A phenylalanine on one helix of a bacterial SDR family oxidoreductase stands out in the site this nanobody addresses, flanked by a beta strand and a second helix.

Target: MSNFKDQVALITGASSGIGAALAHELAREGANVVLLARRAERLETIASQIDPNGQRVLAIPCDVTKDGELDQAATFARSKFGKIDIVVANAGWSLKGNVENLRVNDYRRLWETNVFGVLSTIYATLDDLKKTQGRLVIISSLTLPVLEERGFLLQRANLLNQTGVRKSRG

Starting nanobody: QVQLVESGGGLVQPGGSLRLSCAASGFTFSDYEMNWYRQVPGQGLEWVTSISSGGDARYADSVKGRFTVSRDNPKSTVSLQMNSLKPEDTGVYYCMALILGRIAKPHWGQGTQVTVSS

Structure prediction before any mutation:
């Protein structure tokens, strides 16, 4: 039951996927969990599943791309649980589809979440982790995301360009 | 409905003092943690101080020793005494009431301007 008893874990991107699964598992192992995501209703659902009484969970609607929101979330976490021992930077998304259908602005939005959102998470919690000698976990390999994702997407787009020249006739 | 109204802002010279007040209504004031935040020009919202329902205060490092938060539960007010003010303290100061159940529910005031300049 208790590999993480009394630890406090702050998780971004906690309303679905790996983030939600980690939140459930950390709570099951005794941690208090702080759940960050943009959509409050999805967060509330996850939080209720973890602890209906709300003693070991705190959901905080938070957009990691907006200045000051992570700092505020860290402040709320400290107010309820007194510390932060584990930070899981999981907010992120991947560009999908062919390169020919993507725009520079799509990459800018990707960078806002996957690069600057992760950096904001780190800087908002760094002093906390120093005090607790805690752990930082970055779920996304998107720290190299643009070049590796672009390389994969570019290779698929090259194949589509070779086979799909007729398709671009609109 | 929940209301928080800040007052006491103004223009003050460096080294001077101001006392901000936040009047609260529409909720059981004594159950809430009360907070002061500020928005410095060109920057985001910065936490300044908190005072728990039991009266325990916490302060940002940048204001420790200069600012003092207090609460008066019978009057439903929280106050911020700001001494030895510096130009970098200039900003809009917001009162915020917080209760932390399963989901965070902050309630914000509309802010009061503090300007520190000669």
């Amino acid at each position: 039951m208790s590999n993480f008893k009394d630890q406090v874990a702050l998780i971004t991107g906690a309303s679905s996927g790996i983030g939600a699964a980690l939140a459930h598992e950390l709570a099951r192992e005794g941690a208090n969990v702080v759940l960050l995501a943009r959509r409050a209703e999805r967060l509330e659902t996850i939080a209720s599943q973890i602890d209906p009484n709300g003693q070991r969970v705190l959901a905080i609607p938070c957009d990691v791309t907006k200045d000051g929101e992570l700092d505020q979330a860290a402040t709320f976490a400290r107010s309820k649980f007194g510390k932060i021992d584990i930070v899981v930077a999981n907010a992120g998304w991947s560009l999908k589809g062919n390169v020919e259908n993507l725009r520079v602005n799509d990459y800018r939005r990707l960078w806002e979440t996957n690069v600057f959102g992760v950096l904001s998470t780190i800087y908002a919690t760094l002093d906390d982790l120093k005090k607790t000698q805690g752990r930082l976990v970055i779920i996304s390999s998107l720290t190299l995301p643009v070049l590796e994702e672009r390389g994969f997407l570019l290779q698929r787009a090259n194949l589509l360009n070779q086979t799909g020249v007729r398709k671009s006739r609109g | 409905q929940v209301q928080l109204v800040e007052s006491g802002g103004g223009l003050v010279q460096p080294g001077g003092s101001l006392r901000l007040s936040c009047a609260a209504s529409g909720f059981t004031f004594s159950d809430y943690e009360m907070n002061w935040y500020r928005q410095v020009p060109g920057q985001g919202l910065e936490w300044v101080t908190s005072i728990s329902s039991g009266g325990d205060a916490r302060y940002a490092d940048s204001v420790k020793g200069r600012f003092t938060v207090s609460r008066d539960n019978p009057k439903s007010t929280v106050s911020l005494q700001m001494n030895s003010l510096k130009p970098e303290d200039t900003g809009v100061y917001y009162c915020m009431a917080l209760i932390l159940g399963r989901i965070a529910k902050p309630h914000w005031g509309q802010g009061t301007q503090v300007t520190v300049s000669s």

Every structure and outcome here is computed, with nothing measured in a lab. Numbering is sequential along each chain and follows no antibody scheme.

At the start, binder M96, L98, L100 and P106, all in CDR3, gather around that phenylalanine, target F76. Binder R102 and A104 form backbone hydrogen bonds with target A59 on the strand. Each variant is built on the incumbent, the best design so far.

Q: What does the CDR3 swap R102->L do?

A: It is predicted to impair binding severely, so the starting design stays. The arginine forms a salt bridge with target E44, hydrogen-bonds to the P52 backbone and lies against A47, S48 and G54. With leucine, the model cannot place the binder reliably. Leucine cannot make those polar side-chain bonds, though that need not be the cause.

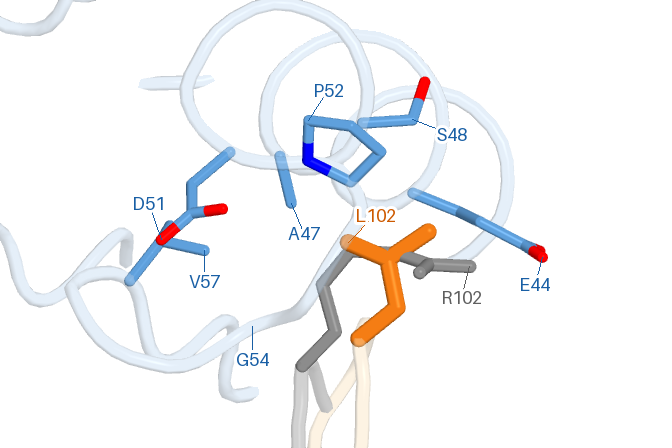
R102->L, with the old side chain gray, the new one orange, and target residues including E44, A47, S48 and P52 blue. Only one of the repeated predictions is pictured each time, with dashes for its possible hydrogen bonds; the text counts only contacts that most of the models share.

Q: How does G54->R/I99->N, in binder CDR2 and CDR3, fare?

A: This variant is predicted to bind better and becomes the incumbent. Neither position touches the target steadily, before or after. Binder I103 gains contact with target A40, but the contacts do not clearly explain the result, and neither swap can be credited alone.

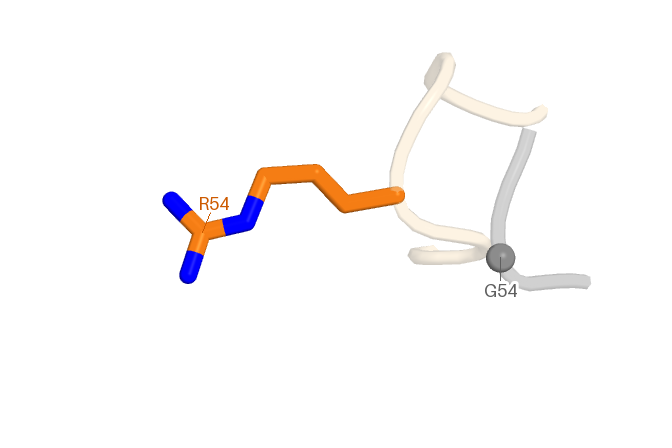
Binder swap G54->R, with no target residue near enough to draw.

Q: What follows from P106->W, late in CDR3?

A: Binding is more likely, by the model, and W106 is carried forward. Proline touches only target F76, whereas tryptophan also reaches I60, P61 and Q72. Its broad ring spans strand and helix, which probably outweighs the losses elsewhere: binder E33 and R58 give up hydrogen bonds to target S79, and binder W47 leaves target T75.

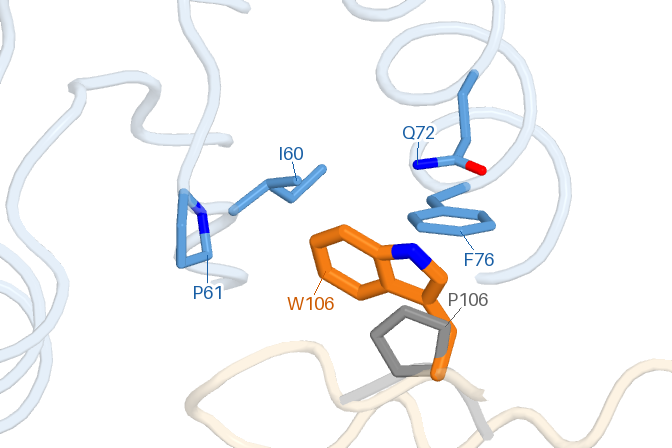
P106->W beside target I60, P61, Q72 and F76.

Q: What about L100->M/A104->F, both in CDR3?

A: The variant is expected to be a much weaker binder and is dropped. In the incumbent, L100 nestles among target L58, F76, S79 and K80, while binder A104 sits against target I60. No dependable complex emerges after the swaps. Phenylalanine may crowd the strand, but its effect cannot be separated from methionine's.

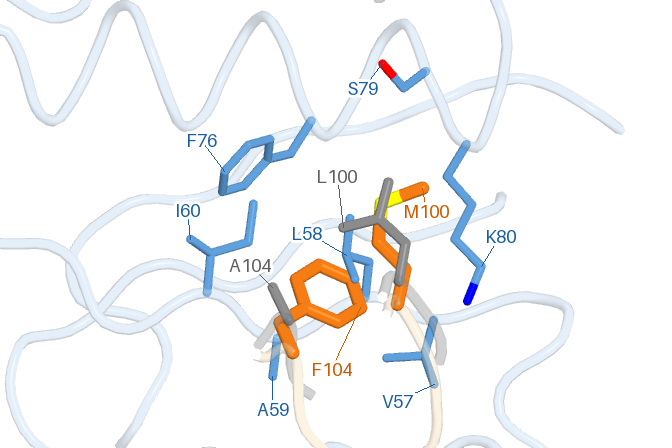
L100->M/A104->F overlaid on the incumbent's pose, near target L58, A59, I60, F76 and K80.

Q: How does L100->F/R102->I compare?

A: It is predicted to bind far worse, and the incumbent stands. F100 keeps leucine's neighbours but loses the backbone hydrogen bond to target K80, as does binder G101. I102 retains the bond to target A59 but not those to E44 and P52. Binder I103 gains target A40 and P61, while binder A104 loses target I60. The loop appears to shift, and either swap could be responsible.

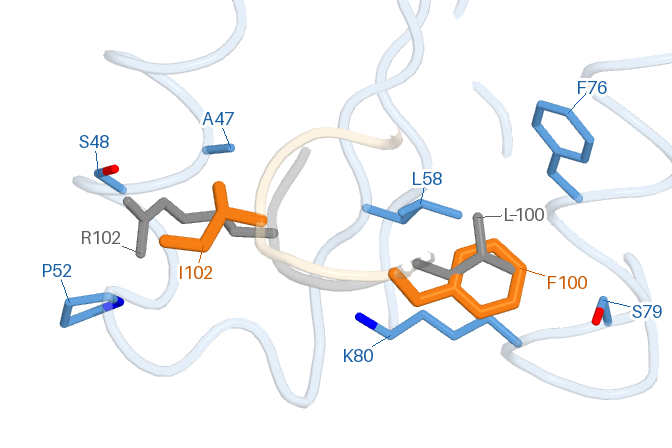
L100->F/R102->I with target A47, S48, P52, L58, F76 and K80.

Q: What happens with G101->R/A104->V in CDR3?

A: By the model, binding becomes far less likely, so neither swap is kept. Glycine's backbone hydrogen-bonds to target K80, whereas arginine only grazes V57, L58 and K80. Valine keeps alanine's contacts and adds target L58 and F76. Both positions gain bulk, which a closely seated loop may accommodate poorly.

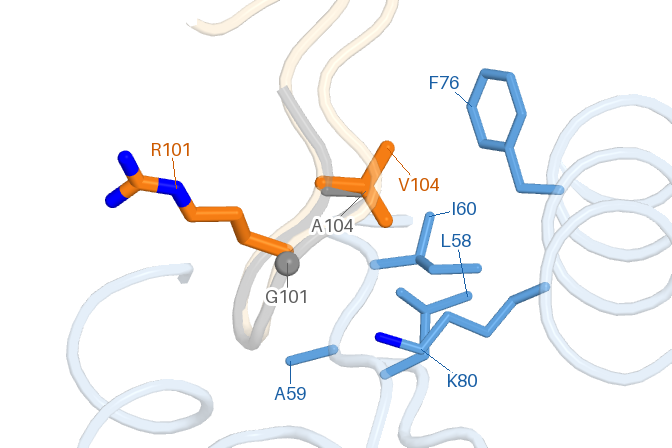
G101->R/A104->V near target L58, A59, I60, F76 and K80.

Q: And A104->Q alone?

A: A large loss of binding is predicted, and alanine stays. Alanine pairs with the backbone of target A59 and touches I60, while the glutamine variant has no trustworthy placement. A long polar side chain probably fits badly so near the strand.

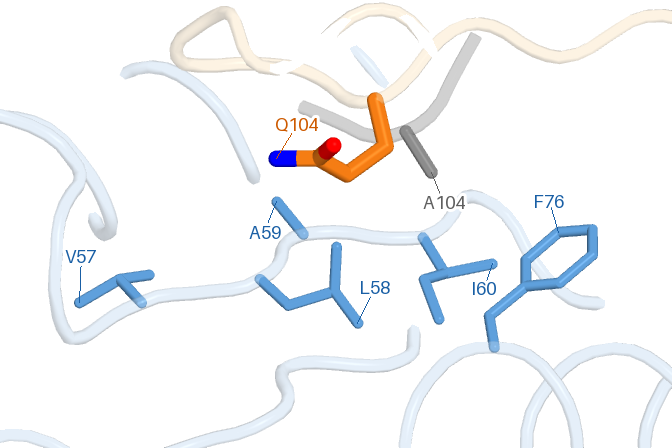
A104->Q beside target V57, L58, A59, I60 and F76.

Q: What is the effect of R102->V/I103->V in CDR3?

A: Predicted binding is about the same, and the incumbent remains. V102 keeps only the contact with target A47 and the backbone bond to A59. V103 touches target E44 and A59, as isoleucine does, and adds P61. The salt bridge is therefore dispensable in this pairing, and the contacts leave unexplained why leucine at 102 fares so differently.

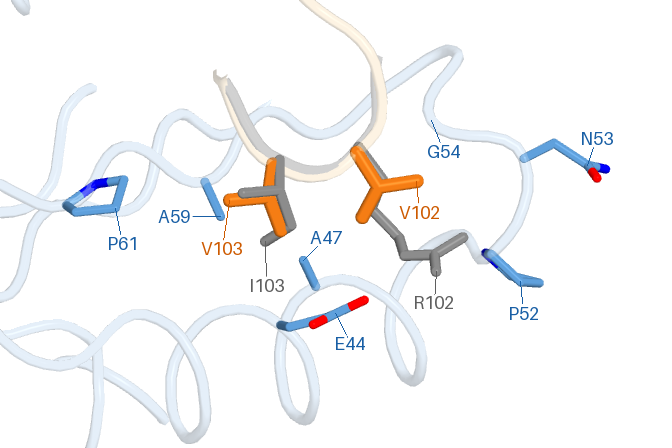
R102->V/I103->V with target E44, A47, P52, A59 and P61.

Q: How does A104->V do by itself?

A: It is predicted to bind worse and is set aside. Valine adds target L58 and F76 to alanine's contacts, but binder L100 and G101 lose their backbone bonds to target K80. The branched side chain seems to gain packing by displacing the neighbouring stretch of loop.

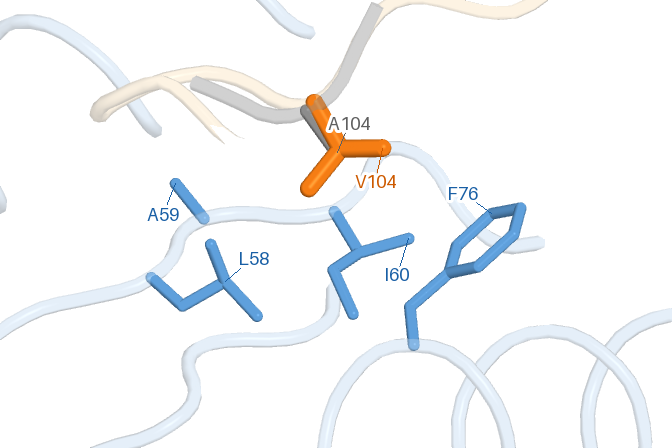
A104->V against target L58, A59, I60 and F76.

Q: What does I103->S change?

A: The model finds binding essentially unchanged, so isoleucine is retained. Serine trades packing against target E44 and A59 for a hydrogen bond to E44, and binder A104 picks up target F76. These changes may roughly cancel.

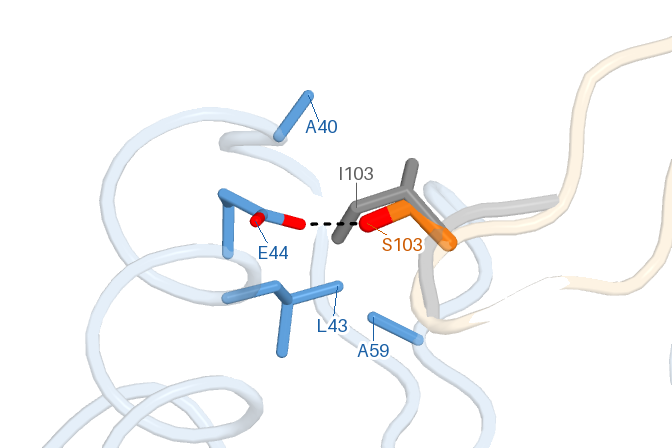
I103->S near target A40, L43, E44 and A59.

Q: Where does I103->W/A104->I lead?

A: A much weaker binder is expected, and the incumbent holds. The original pair lies along target E44, A59 and I60, but the larger pair yields no convincing complex. Crowding at 104 would fit the other swaps there, although tryptophan may contribute.

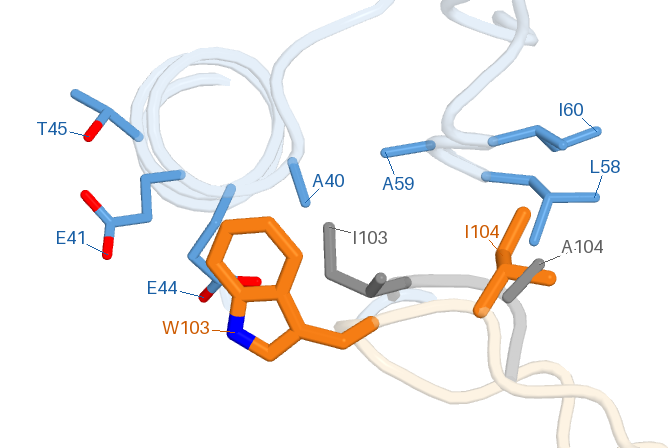
I103->W/A104->I overlaid on the incumbent's pose, near target A40, E44, A59 and I60.

Q: How does the CDR3 pair L98->F/L100->F fare?

A: It is far less likely to bind, by the model, and is discarded. Both leucines rest on target F76, and with phenylalanines the binder's position becomes uncertain. Rigid rings may fit around F76 less well than leucines do.

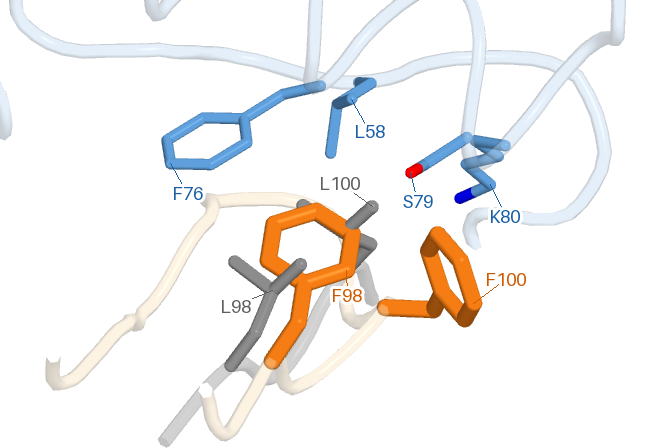
L98->F/L100->F with target L58, F76, S79 and K80.

Q: What comes of I103->L/K105->R in CDR3?

A: The pair is predicted to improve binding and joins the incumbent. L103 keeps target A59 and exchanges E44 for A40 and P61, plausibly better company for a nonpolar side chain. Neither lysine nor arginine at 105 makes a lasting contact, but the credit cannot be assigned to one swap.

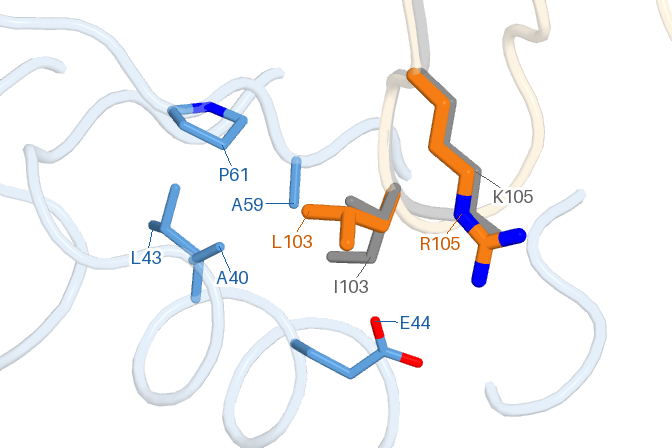
I103->L/K105->R with target A40, L43, E44, A59 and P61.

Q: What does L98->Y/L100->W do?

A: This variant is predicted to bind far worse, so both leucines stay. Y98 still touches target F76, adding a hydrogen bond to its backbone and contact with S79. W100 holds target K80 but loses L58, F76 and S79. Losing that packing probably costs more than tyrosine adds.

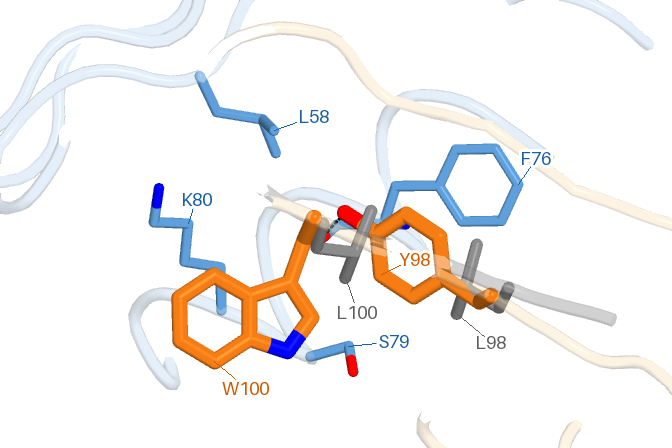
L98->Y/L100->W beside target L58, F76, S79 and K80.

Q: How does W106->R compare?

A: The swap is predicted to impair binding sharply, and tryptophan is kept. Arginine still touches target F76 and hydrogen-bonds to Q72 and the P61 backbone, but loses the ring's packing against I60, P61 and Q72. Binder L100 also leaves target S79, and binder framework residue W108 loses its hydrogen bond to target Q72. Polar bonds seem a poor substitute for covering this largely nonpolar patch.

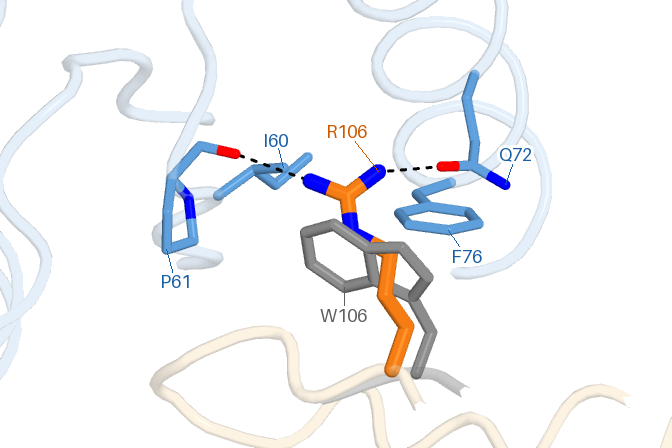
W106->R among target I60, P61, Q72 and F76.

The best design overall carries G54->R/I99->N/I103->L/K105->R/P106->W. It is predicted to bind far better than the start, with a confidently modelled interface.

Final nanobody: QVQLVESGGGLVQPGGSLRLSCAASGFTFSDYEMNWYRQVPGQGLEWVTSISSRGDARYADSVKGRFTVSRDNPKSTVSLQMNSLKPEDTGVYYCMALNLGRLARWHWGQGTQVTVSS

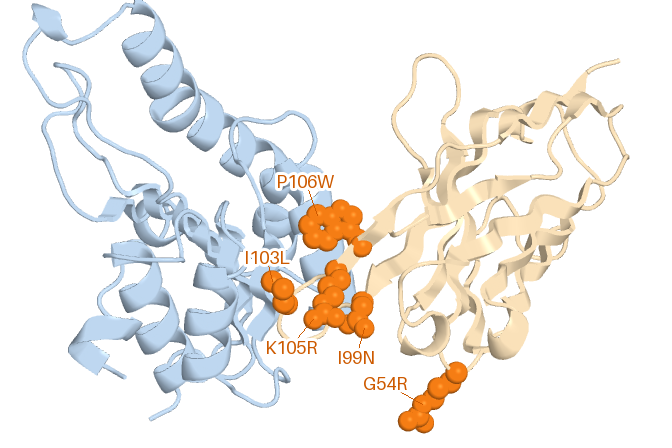
The whole final complex, with the target pale blue, the binder pale orange and the side chains that differ from the start as orange spheres.

Against this target, the predictions favor a CDR3 that pairs its backbone with target A59 through positions 102 and 104, holds target K80 through the backbones of 100 and 101, and surrounds target F76 with nonpolar side chains. On the binder, that means M96, leucines at 98 and 100, glycine at 101, a small alanine at 104 and a broad tryptophan at 106. Position 103 is tolerant, with leucine favored alongside R105. Arginine suits 102, though valine does about as well when paired with V103. The predictions disfavor enlarging 104, leucine at 102, arginine at 106, and aromatic pairs at 98 and 100.